Changing a nanobody against Plasmodium falciparum thioredoxin 2

The target was the thioredoxin domain of Plasmodium falciparum thioredoxin 2: LRMFKKVPRLQQNGSNIINGVNMKNTVIVLYFFAKWCQACTMQSTEMDKLQKYYGKRIYLLKVDLDKNESLARKFSVKSLPTIILLKNKTMLARKDHFVSSNDLIALIKKHL

The starting binder was this nanobody, numbered sequentially and not by an antibody scheme: QVQLQESGGGLVQPGGSLRLSCAASGFTFSESGMNWVRQAPEKGLEWVSAILRNGGLKYYKDSVKGRFTVSRDNAKNTLYLQMNSLKPEDAAQYYCAKYDDDNYGGPKYRGQGTQVTVSS

This is the structural model for those sequences.
Amino acid sequence: LRMFKKVPRLQQNGSNIINGVNMKNTVIVLYFFAKWCQACTMQSTEMDKLQKYYGKRIYLLKVDLDKNESLARKFSVKSLPTIILLKNKTMLARKDHFVSSNDLIALIKKHL
Amino acid sequence: QVQLQESGGGLVQPGGSLRLSCAASGFTFSESGMNWVRQAPEKGLEWVSAILRNGGLKYYKDSVKGRFTVSRDNAKNTLYLQMNSLKPEDAAQYYCAKYDDDNYGGPKYRGQGTQVTVSS
């Protein structure tokens, strides 16, 4: 699992939000969290399980809300945890609350 | 060293208002997200609100949304909590709080707190 302190900037209107890195056909998992978020401790454990299950077939980006205000604003993150699935510049799904690794695994299978 | 000092608590009737302040020193306040947490007698610490470093994004516990407003003045190194429509369940010791990157399960820093009492 690789964690970025700063994620690539979001580009508008179908642009790849990870500038300079070609993520064509890769499911990108944006996980917004903060240290003050009680449910995020449990969610982070589930995200580790998700990463272990899919390995390189997904690209998991842990986004610290306190350090990435502009990205949180672009995705209208109003609660934590928030998990967003992206592929080919398209939002596949969004969860604005805790979600188990098993549910995420099943959800991602629909888009692989 | 991080220092946080809360003020503005007091006794108020249900439906009343209070404005809490938190004076901060010993760190670069404008680069830090800040939080309000509270603790009622014999209860655990409860997160209430967060505000990001430049004040553009604010977050609240569901039970206080619409009644409480967090704000900050980075020029004065001060965090605020405007509390309106106070209810008996809001009675608690209120703390401003700073988390850091390596703390889990609670804030690393808080002040001595200020007491909010709500009674008829």

All structures and effects on binding described here were predicted by computer, and none was measured in a laboratory.

The first mutant was A50W/Y59Q/Y99L. All three original binder residues touched target W36. In CDR2, Y59 also lay against target L65 and K78 and hydrogen-bonded to the backbone of V77, while Y99 in CDR3 met target K35. The mutant ranked far lower than the starting design, which remained the incumbent. No reliable bound structure emerged, so the loss could not be traced to particular contacts.

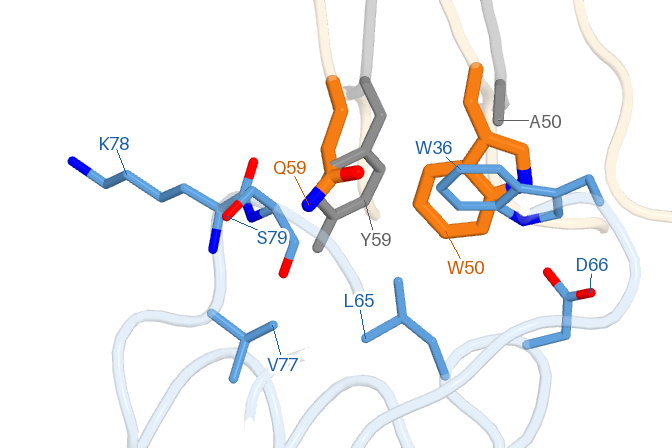
Y59Q and A50W near target W36, L65, V77 and K78, with old side chains in gray, new ones in orange and target residues in blue. The close-ups each come from a single predicted structure, whose polar contacts are dashed; some don't hold up in repeat predictions, and the text doesn't count them.

L57Q/Y99N put polar amides in place of a CDR2 leucine that rested on target E69 and the tyrosine beside target K35 and W36. It came out far behind in the prediction and could not be placed on the target with confidence. Both changes gave up nonpolar surface, a possible cause, though neither was tested alone.

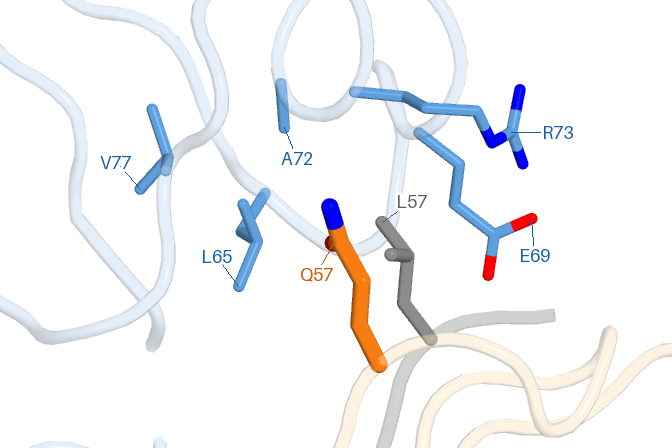
L57Q with target L65, E69, A72, R73 and V77.

In N35I/N54H/L57H, one change fell on CDR1, where binder N35 touched target W36, and two on CDR2, where N54 and L57 both touched target E69. This mutant underperformed heavily in silico. Its binding geometry was uncertain, leaving open which loop was responsible.

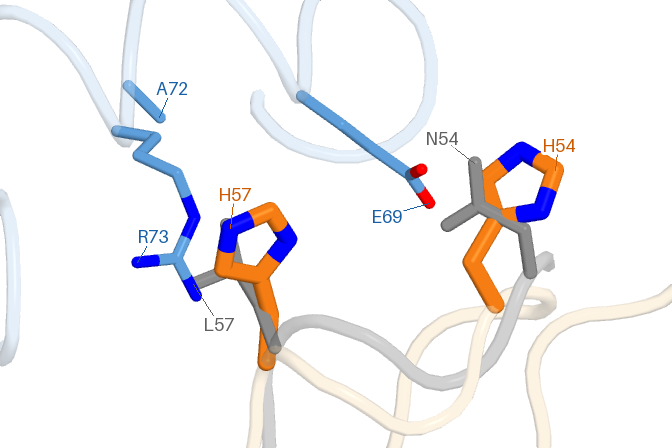
L57H and N54H beside target E69, A72 and R73.

A50F changed only the small CDR2 alanine that sat against target W36. It ranked far below the incumbent, with no dependable placement on the target. Here the loss belonged to one position. Alanine probably left room for the target's tryptophan to settle among the neighboring binder side chains, and a phenyl ring would have competed for that space.

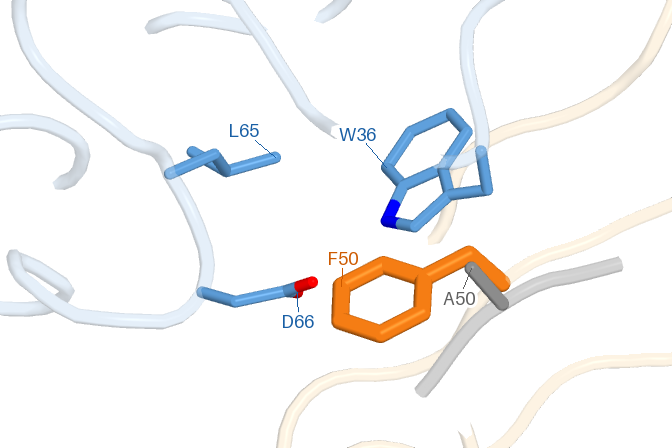
A50F with target W36, L65 and D66.

N54S/D102T shortened the CDR2 asparagine that touched target E69 and replaced a CDR3 aspartate that had no consistent partner. The pair came out ahead in the prediction and became the incumbent. S54 hydrogen-bonded to target E69 through both backbone and side chain, and also to target R73. Nearby, binder L52 gained target L65, and binder L57 shifted from target E69 to A72, while T102 stayed free. A short hydroxyl side chain seemed to suit these charged helix residues, although this mutant could not separate the two changes.

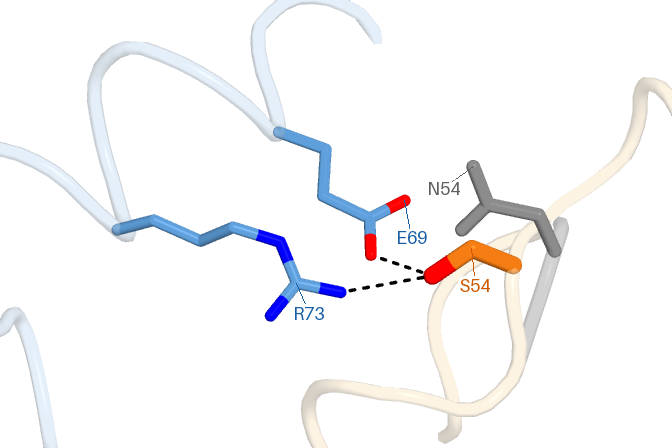
N54S beside target E69 and R73.

A50Y/D101Q enlarged the alanine next to target W36 and neutralized a CDR3 aspartate, which formed a salt bridge with target K67 but also lay near the like charge of target D64. The mutant fell far behind the new incumbent in the prediction. Y50 kept W36 and hydrogen-bonded to target D66, and Q101 touched target K35. However, the salt bridge was gone, as were the recently gained CDR2 contacts with target L65 and A72 and the backbone bond from binder S54. Bulk at position 50 may have displaced CDR2, at a cost the new contacts did not repay.

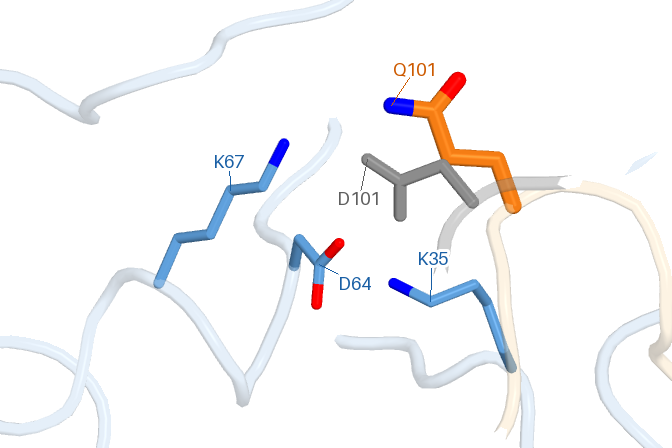
D101Q with target K35, D64 and K67.

S54N restored asparagine in place of the serine bonded to target E69 and R73, keeping binder T102. It ranked lower. The asparagine only grazed E69, the hydrogen bonds disappeared, and binder L57 slipped from target A72 back to E69. This reversal isolated position 54 and supported the serine as a source of the earlier gain, so S54 stayed.

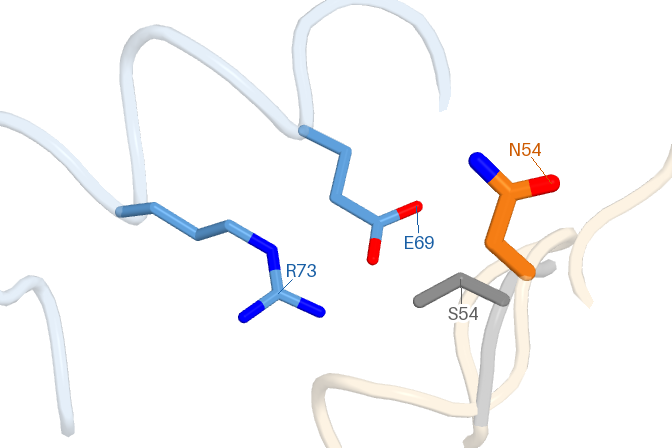
S54N beside target E69 and R73.

L52H/G56K/Y59V made three changes in CDR2. Binder L52 had rested on target L65, D66 and E69, G56 had brushed target E69 and R73, and Y59 had spanned target W36, L65, V77 and K78. The mutant underperformed by a wide margin in silico, and no convincing complex was found. Valine could offer neither the reach nor the hydroxyl of tyrosine, but the other changes may have mattered as much.

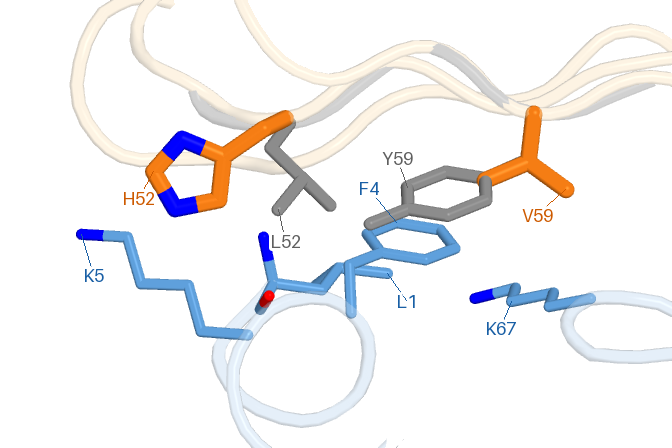
Y59V and L52H, with the old binder laid onto the new pose near target L1, F4, K5 and K67.

A50L/L57H altered the alanine against target W36 and the leucine that now lay on target A72 and R73. It ranked far lower, and its position on the target was unresolved. The result fitted the idea of limited room at position 50, although the histidine could also have contributed.

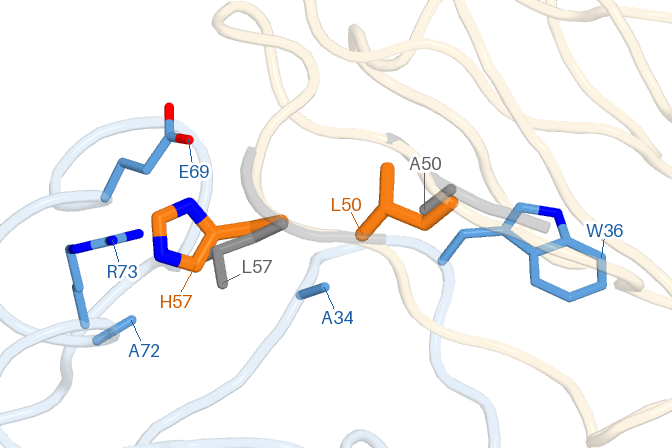
L57H and A50L with target A34, W36, E69, A72 and R73.

Y99F removed just the hydroxyl from the CDR3 ring touching target K35 and W36. It ranked about level with the incumbent and was not adopted. F99 kept both contacts, while elsewhere binder D101 gained a salt bridge to target K5 and binder L57 traded target A72 and R73 for E69. The ring, more than the hydroxyl, appeared to do the work at position 99.

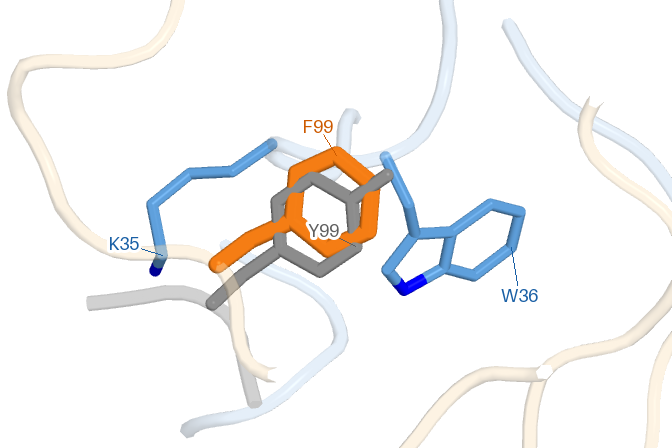
Y99F beside target K35 and W36.

Y59M/D101W replaced the tyrosine bonded to the target's V77 backbone and the aspartate paired with target K67. The prediction put it far behind. M59 retained target W36, L65 and K78 and added S79 and L80, while W101 touched target L1, M3 and K35 and hydrogen-bonded to D64. Yet both original polar links were lost, suggesting that broader contact was a poor substitute for them.

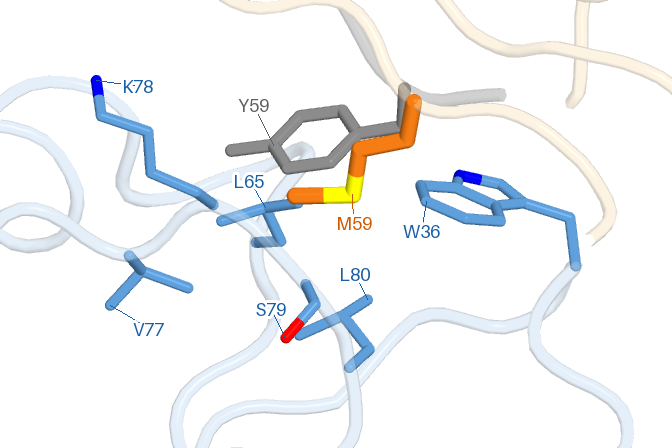
Y59M among target W36, L65, V77, K78, S79 and L80.

G33K/N35Q/A50F enlarged three binder residues: G33 in CDR1, which lay just within reach of target D66, and N35 and A50, which both met target W36. It ranked far lower and gave no trustworthy bound arrangement. Because A50F alone had already caused a large loss, little could be learned about the other two changes.

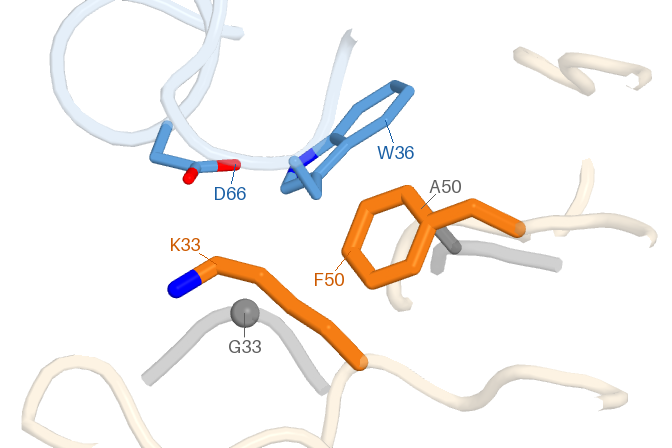
A50F and G33K with target W36 and D66.

G33T changed only that glycine at the edge of target D66. It came out slightly ahead in the prediction and was carried forward. T33 touched target W36 and D66 and hydrogen-bonded to the latter. Binder Y59 gained target S79, though L52 lost target D66 and L57 moved from target A72 to E69. Threonine probably filled a small gap, offering a methyl group for packing and a hydroxyl for the carboxylate.

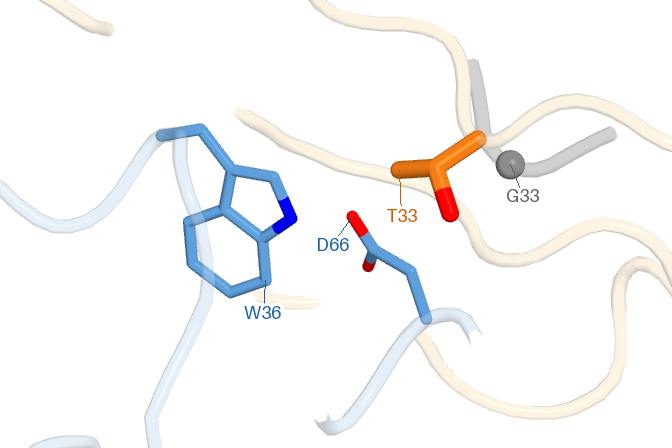
G33T beside target W36 and D66.

Y59L/Y99I/T102N exchanged both tyrosines around target W36 for aliphatic residues and replaced a threonine that skimmed target K35. In silico it greatly underperformed the incumbent. L59 kept the tyrosine's packing partners and added target L80, but lost the bond to the V77 backbone. I99 held target W36 without K35, and N102 had no stable partner. As with methionine, nonpolar contact at position 59 seemed insufficient, though the accompanying changes again prevented a firm assignment.

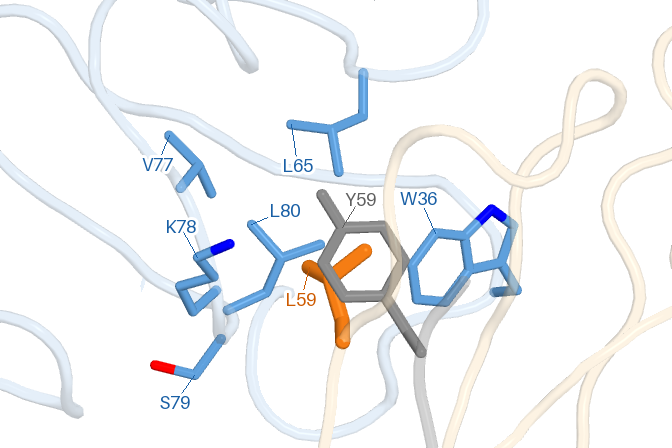
Y59L among target W36, L65, V77, K78, S79 and L80.

G105L added a side chain to a CDR3 glycine that had no lasting contact with the target. The ranking was essentially unchanged, and the incumbent stayed. L105 found no regular partner either, although neighboring Y104 picked up target F33. On its own, the leucine apparently was not held against the target.

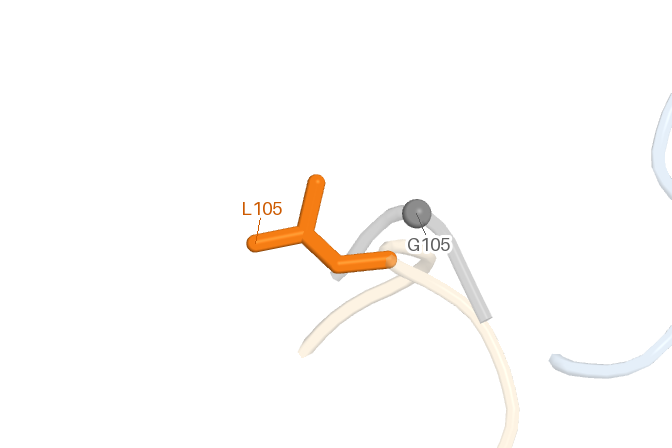
G105L, with no target residue close enough to be drawn.

K58T/G105L/P107I combined the same leucine with changes in CDR2 and farther along CDR3. None of the three original residues touched the target consistently. This mutant outperformed the incumbent in silico and replaced it. L105 now made a backbone-to-backbone hydrogen bond with target K35 and lay against target W36, Q38 and T41. Binder Y104 gained target F33, C40 and T41. In exchange, binder Y99 and D101 lost contacts with target K35, and S54 lost its bond to target R73.

Neither T58 nor I107 engaged the target, yet one or both were evidently needed, since G105L alone had made no difference. Removing the proline may have freed CDR3 to settle onto the target, but an effect of K58T could not be excluded.

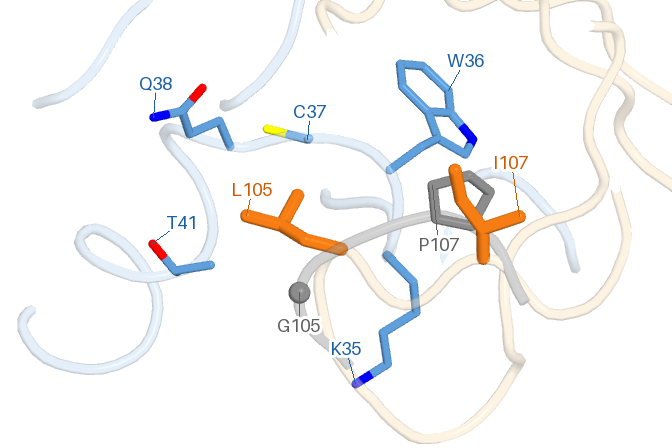
G105L and P107I, with the old binder laid onto the new pose near target K35, W36, C37, Q38 and T41.

Y104D replaced the CDR3 tyrosine that lay across target F33, K35, C40 and T41 and hydrogen-bonded to target S44. It ranked lower. D104 scarcely reached K35, and binder L105 lost its backbone bond along with its contacts to target W36 and Q38. A short, charged side chain probably could not cover this partly nonpolar patch or steady the adjacent leucine.

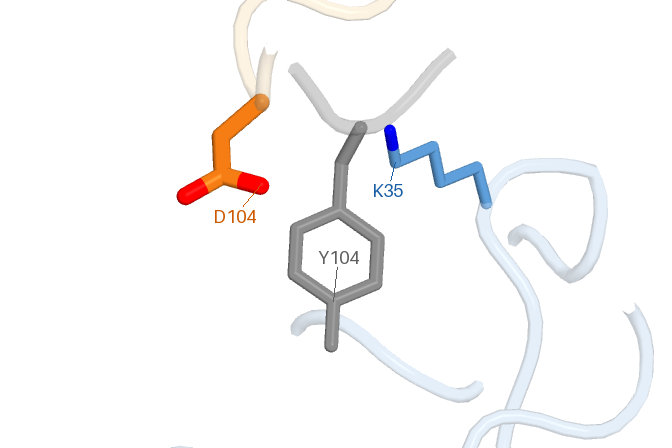
Y104D, with the old binder laid onto the new pose near target K35.

N35F/T102Y/N103T changed the CDR1 asparagine against target W36 and two CDR3 residues in marginal contact with target K35. It came out far behind in the prediction. F35 still touched W36, Y102 had no consistent partner, and T103 remained marginal. Meanwhile binder Y99 lost target W36, and binder T33 no longer packed against target D66. The added ring may have crowded the space around the tryptophan, although that change was not isolated.

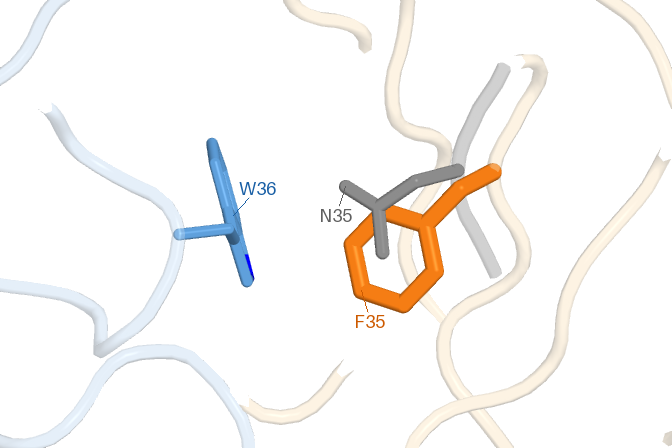
N35F beside target W36.

The best design overall carried G33T/N54S/K58T/D102T/G105L/P107I. It ranked far higher than the starting nanobody, and its interface was predicted with confidence.

Its sequence was: QVQLQESGGGLVQPGGSLRLSCAASGFTFSESTMNWVRQAPEKGLEWVSAILRSGGLTYYKDSVKGRFTVSRDNAKNTLYLQMNSLKPEDAAQYYCAKYDDTNYLGIKYRGQGTQVTVSS

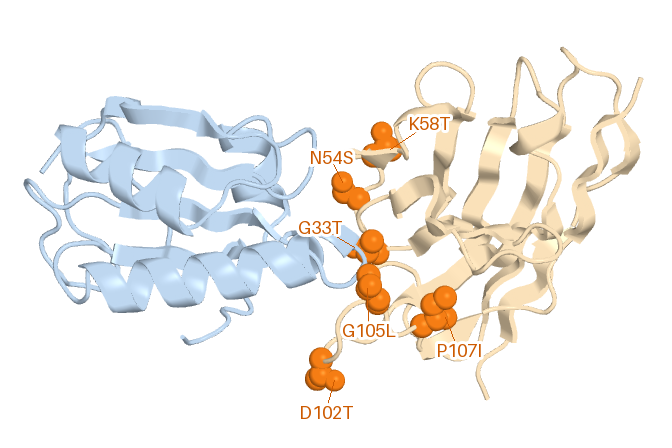
The whole final complex, with the target in pale blue, the binder in pale orange and side chains that differ from the start as orange spheres.

Against this target, the predictions favored a binder that surrounded target W36 without crowding it, using T33, N35, framework W47, A50, Y59, Y99 and L105. Position 50 did best with alanine, position 33 gained slightly from a threonine able to bond to target D66, and position 99 accepted either tyrosine or phenylalanine. Tyrosine at 59 combined packing with a bond to the target's V77 backbone, and aspartate at 101 paired with target K67. Every mutant replacing either ranked far lower, though always with other changes present.

Along the target helix bearing E69, the predictions favored a small hydrogen-bonding serine at binder position 54, with the leucines at 52 and 57 retained. Around target F33, C40 and T41, they favored tyrosine at binder position 104 and leucine at 105, the latter helping only in the company of K58T/P107I. They argued against bulk at 50, asparagine at 54 and aspartate at 104 and, less directly, against larger residues at 35 or the loss of the ring at 99.